Scientist: The starting design is a 63-residue minibinder against a gamma-butyrobetaine hydroxylase-like N-terminal domain-containing protein from Pseudomonadota.

Target: MAGLTKDTPLPTAITLHQKSRVLEIAFDDGRSFSLPYEYLRVYSPSAEVRGHGPGQEKLQANKRDVAVERVEPVGSYALKPVFSDGHDSGLYSWDYLHELGMNYETWWADYLAKLDAAGLSRDPQPPSAAPSGSGCGSGSCGCKS

Starting design: QSRSYRIIAIRMRDNEAEKAKRILARLRKKYPGRKIKMKRLSDKYEDGRPLTMYFIEVLDEEQ

How does it sit?

Colleague: Its first strand puts Y5 against target L16. From the other strands, binder L41 and F55 meet target P73, F55 also reaches target W94, and binder D43 and M53 lie against target S76. Binder Y45 and E46 hold the target's N-terminal loop. All structures and binding effects here are computed estimates, untested by experiment.

Scientist: What does the substitution A9E do?

Colleague: Binder A9 grazes target T12 and A13. Predicted affinity is about unchanged. Glutamate stays just as peripheral, and the start remains the parent sequence, which only an improvement replaces.

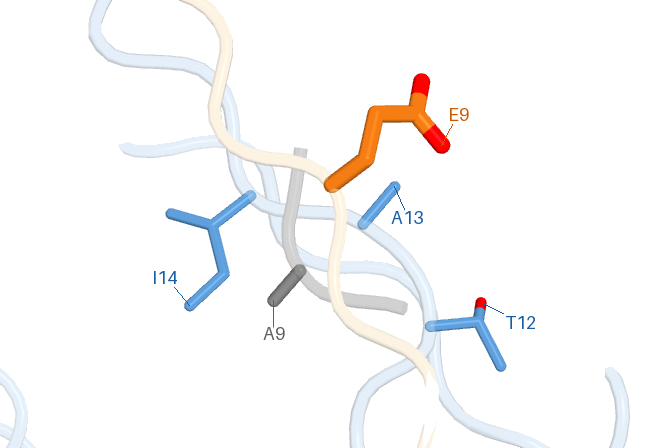
A9E near target T12, A13 and I14, with the old side chain gray, the new one orange and target residues blue. Here and below, any dashes link polar atoms that lie close in one sampled model; some don't hold up in repeat predictions, and the text doesn't count them.

Scientist: And I10T, next door?

Colleague: I10 only brushes target T12, and the change is expected to make little difference. Threonine brushes target P11 instead, so neither side chain seems to contribute much.

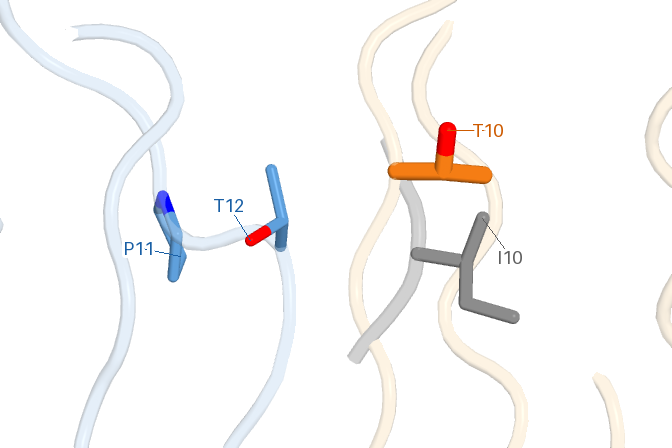
I10T beside target P11 and T12.

Scientist: What about R6Q/I7M/L51S/M53K?

Colleague: R6 and I7 lightly touch target I14 and T15, L51 skims target L4, L10 and S76, and M53 rests on that serine. Predicted affinity is lower. No reliable pose emerges, so no single substitution can be blamed.

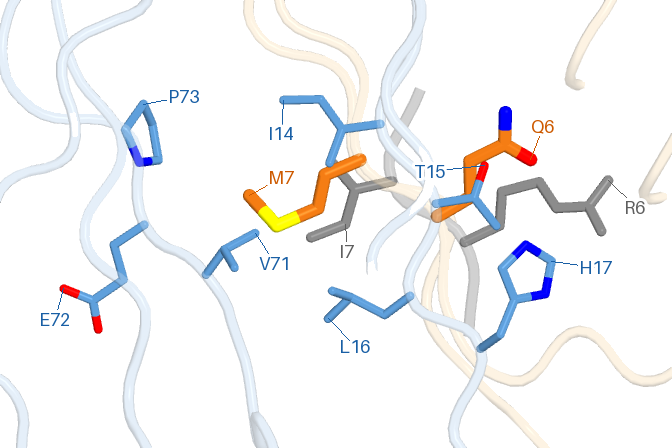
R6Q/I7M with target I14 to H17 and V71 to P73.

Scientist: Suppose the only change is R6I.

Colleague: That removes an arginine at the fringe of target I14 and T15. Predicted affinity holds steady. Isoleucine hardly reaches I14, and new packing by binder I7 and A9 on target I14 and P11 brings no evident benefit.

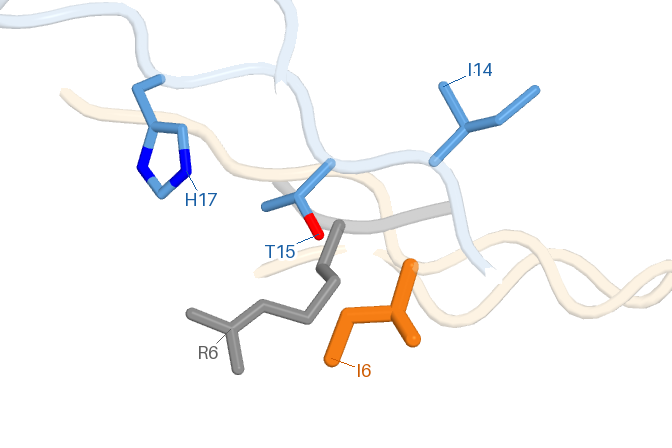
R6I near target I14, T15 and H17.

Scientist: How does Y5W/L41P/D43K/F55L fare?

Colleague: Y5 contacts target L16, L41 and F55 share target P73, F55 meets target W94, and D43 hydrogen-bonds to the target's S76 backbone. The set is expected to hurt. The binder's placement becomes uncertain. Proline may disturb the second strand, but its effect isn't isolated.

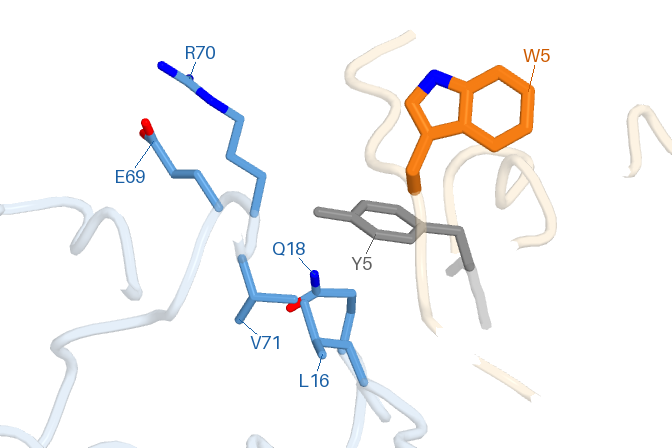
Y5W, laid onto the earlier design's pose, near target L16, Q18 and V71.

Scientist: What happens with S4D?

Colleague: This loop serine barely reaches target Q18. With aspartate, predicted affinity is higher. D4 hydrogen-bonds to target H17, probably because a carboxylate is a good acceptor for histidine's ring NH. S4D enters the parent sequence.

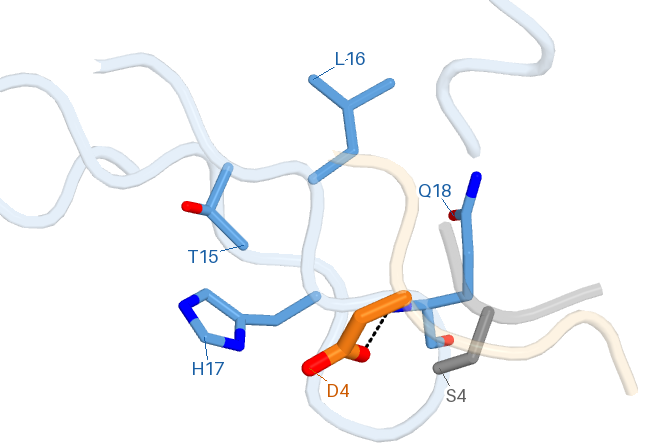
S4D beside target T15, L16, H17 and Q18.

Scientist: And A9P, in the first strand?

Colleague: In the new parent sequence, A9 lies against target P11 and T12, with a backbone hydrogen bond to T12. Proline is expected to help, and it is kept. That bond goes, but the ring adds target I14, while binder R6 gains target T15 and binder D43 engages target S76 and Y77. Added nonpolar contact and a stiffer backbone may outweigh the loss.

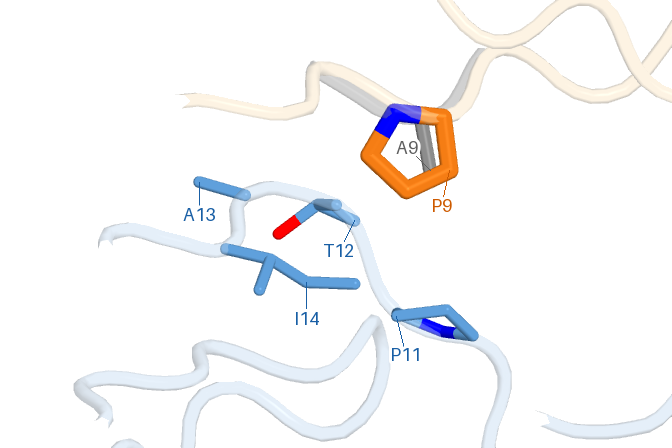
A9P with target P11, T12, A13 and I14.

Scientist: What does F55V do?

Colleague: F55, on the third strand, lies against target P73, S76 and W94. Predicted affinity is much lower. Valine retains only P73, and binder L41 and D43 lose contacts too. It is probably too short to span the proline and tryptophan.

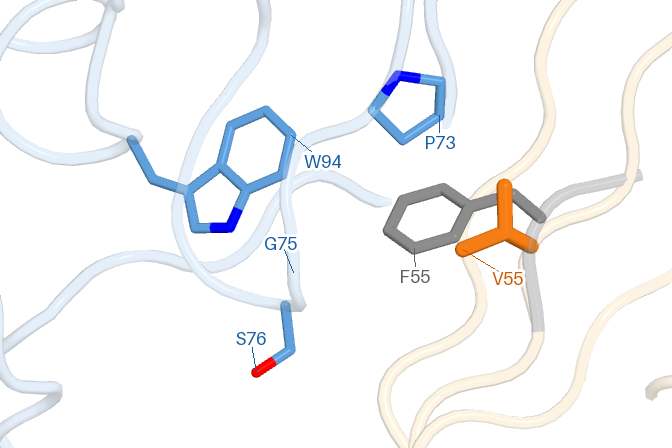
F55V near target P73, G75, S76 and W94.

Scientist: How about K39W, on the second strand?

Colleague: K39 makes glancing contact with target P73. The substitution is expected to hurt. Tryptophan's contact is equally faint, so the contacts don't explain this round.

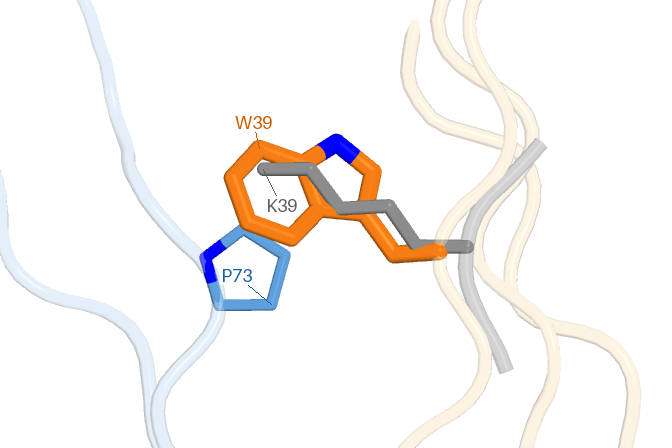
K39W beside target P73.

Scientist: And F55Y?

Colleague: This adds a hydroxyl to the ring facing target P73, S76 and W94. Predicted affinity is essentially the same, so F55 stays. Tyrosine keeps P73 and W94 and hydrogen-bonds to the target's G75 backbone, suggesting that the aromatic ring is what counts.

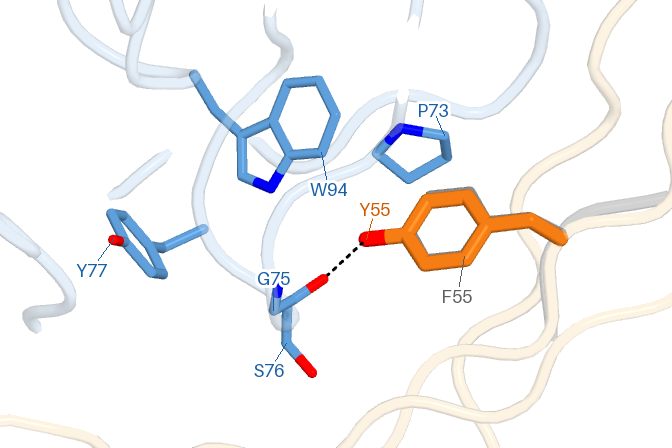
F55Y with target P73, G75, S76 and W94.

Scientist: What comes of D4N/D43V?

Colleague: D4 hydrogen-bonds to target H17, while D43 has a backbone hydrogen bond with target S76 and leans on target Y77. The pair is expected to hurt badly. There is no dependable pose to inspect. Either aspartate, or both, could matter.

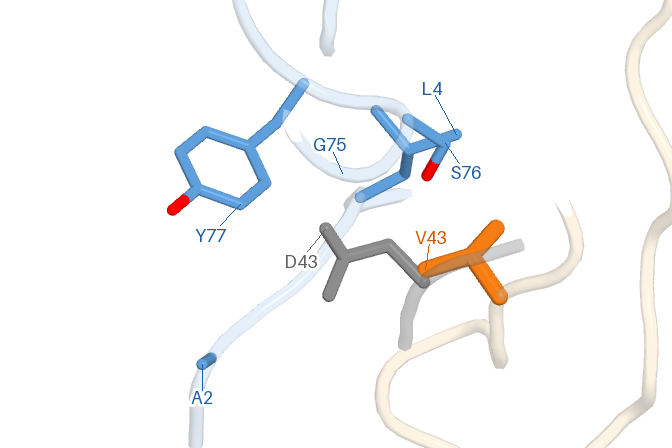
D43V near target L4, G75, S76 and Y77.

Scientist: What about reversing a charge with E46R?

Colleague: Loop residue E46 pairs backbones with target L4 and touches target T5. No real change in affinity is predicted. Arginine loses T5 but keeps the backbone bond, which presumably depends little on the side chain.

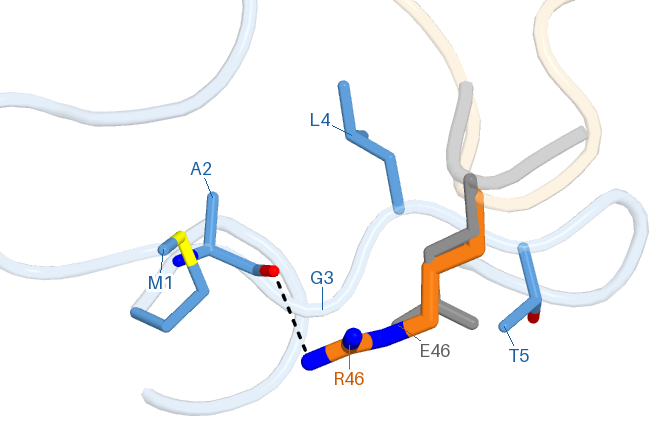
E46R beside target M1 to T5.

Scientist: And F55I?

Colleague: It replaces the ring resting on target P73, S76 and W94, and predicted affinity is far lower. Like valine, isoleucine holds only P73. Hydrophobicity alone seems insufficient, since only the aromatic residues are seen to reach W94.

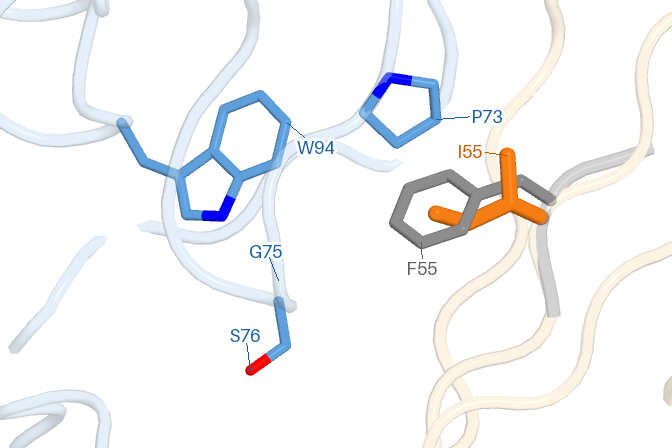
F55I with target P73, G75, S76 and W94.

Scientist: What does M53H do on that same strand?

Colleague: M53 sits against target S76. Histidine is expected to hurt greatly, and the binder can't be placed with confidence. A rigid, polar ring may fit poorly where flexible, nonpolar methionine lies.

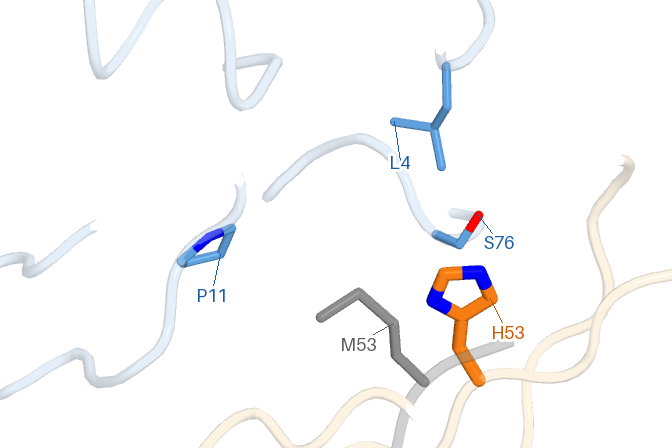
M53H near target L4, P11 and S76.

Scientist: And P9A/M53I?

Colleague: P9 covers target P11, T12 and I14, and M53 meets target S76. Predicted affinity comes out lower. Alanine keeps only P11, isoleucine still meets S76, and binder D43 and L51 lose contacts. Undoing the helpful proline could account for this, though isoleucine may contribute.

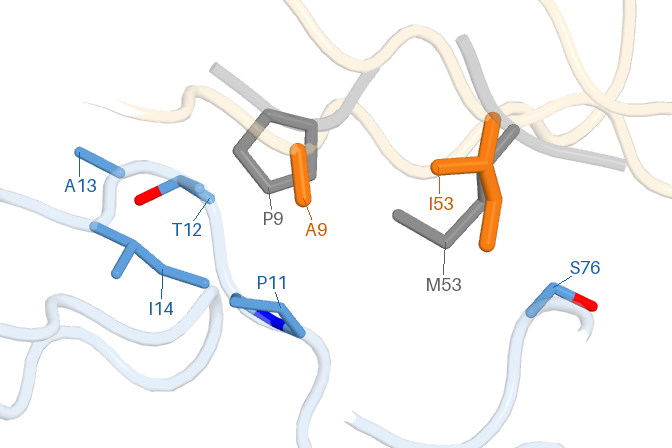
P9A/M53I with target P11 to I14 and S76.

Scientist: How does the round with S2R/I8F/K29R/S42A go?

Colleague: S2 grazes target Q18, I8 target T12, and S42 target G75 and S76, while helix residue K29 has no lasting contact. Together they give much lower predicted affinity. None of the new residues holds the target, and binder D43 and L51 lose hydrogen bonds to target S76. An indirect shift is plausible, but its source is unclear.

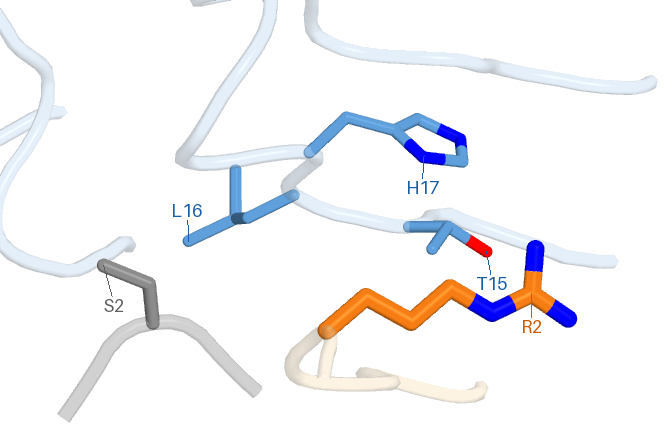
S2R, with the old binder laid onto the new pose, near target T15, L16 and H17.

Scientist: What about R6I/L41F?

Colleague: R6 now rests on target T15, and L41 on target P73 and G75. The pair is expected to help, and both join the parent sequence. I6 makes only faint contact, while F41 adds packing and a backbone hydrogen bond at target S76, although binder D43 and L51 lose their backbone bonds there. R6I alone was neutral in an earlier background, so the likelier contributor is phenylalanine, spreading its broad face over this target loop.

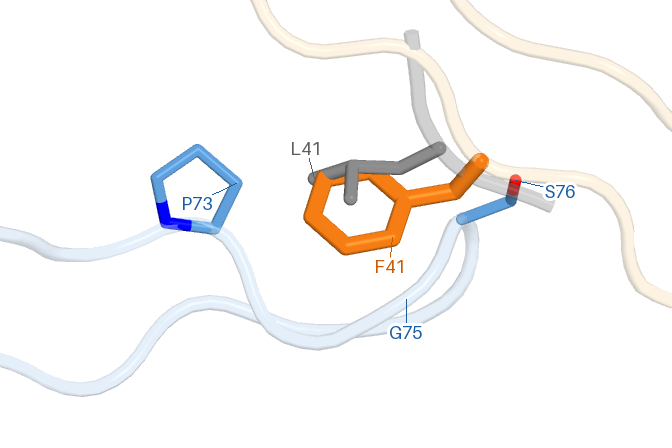
L41F beside target P73, G75 and S76.

Scientist: And S2P/E46K/D47Q/R49D?

Colleague: S2 lies on target Q18, E46 holds target L4 and T5, D47 has no stable partner, and R49 skims target K6. Predicted affinity is higher, and all four are kept. P2 retains target Q18, and K46 the backbone bond to target L4. Q47 meets target T5 and K6 and hydrogen-bonds to the K6 backbone, while D49 forms a salt bridge with that lysine. Swapping a like charge for an opposite one plausibly helps, but no substitution is isolated.

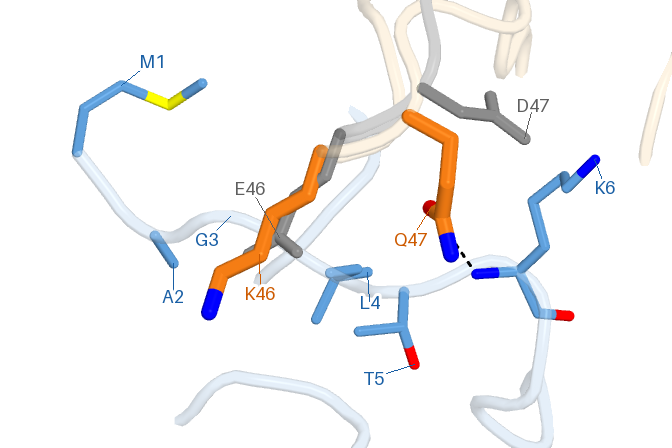
E46K/D47Q with target M1 to K6.

Scientist: Which design is best overall?

Colleague: The one carrying S2P/S4D/R6I/A9P/L41F/E46K/D47Q/R49D. Its predicted affinity is far higher than the starting design's, and its interface is modeled with confidence.

Final design: QPRDYIIIPIRMRDNEAEKAKRILARLRKKYPGRKIKMKRFSDKYKQGDPLTMYFIEVLDEEQ

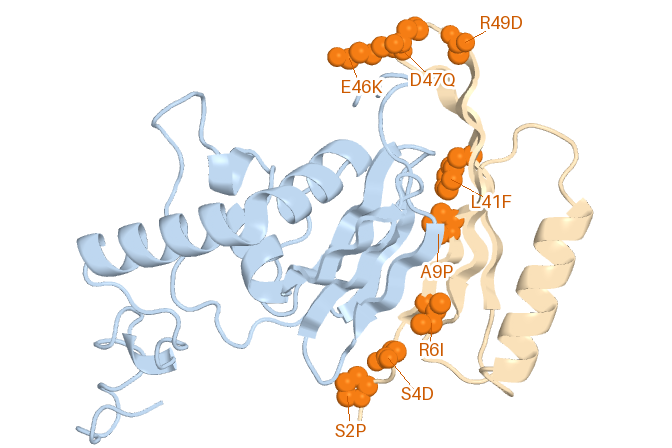
The whole final complex, with the target pale blue, the binder pale orange and side chains that differ from the start as orange spheres.

Scientist: So what does this target want from a binder?

Colleague: The predictions favor a strand paired with the target's own, with binder Y5 and I7 bonding to the backbones of target L16 and I14. Flanking them, they favor aspartate at binder position 4 for target H17, and proline at 9 over target P11 to I14.

Around target P73 to Y77, they favor an aromatic ring at binder 55 that also reaches target W94, methionine at 53, and probably phenylalanine at 41 and aspartate at 43. Near target K6, the preferred design has glutamine at binder 47 and an acid at 49, though these are supported only as part of a group.

They argue against valine or isoleucine at binder 55, histidine at 53, tryptophan at 39, and removing the aspartates at 4 and 43 together.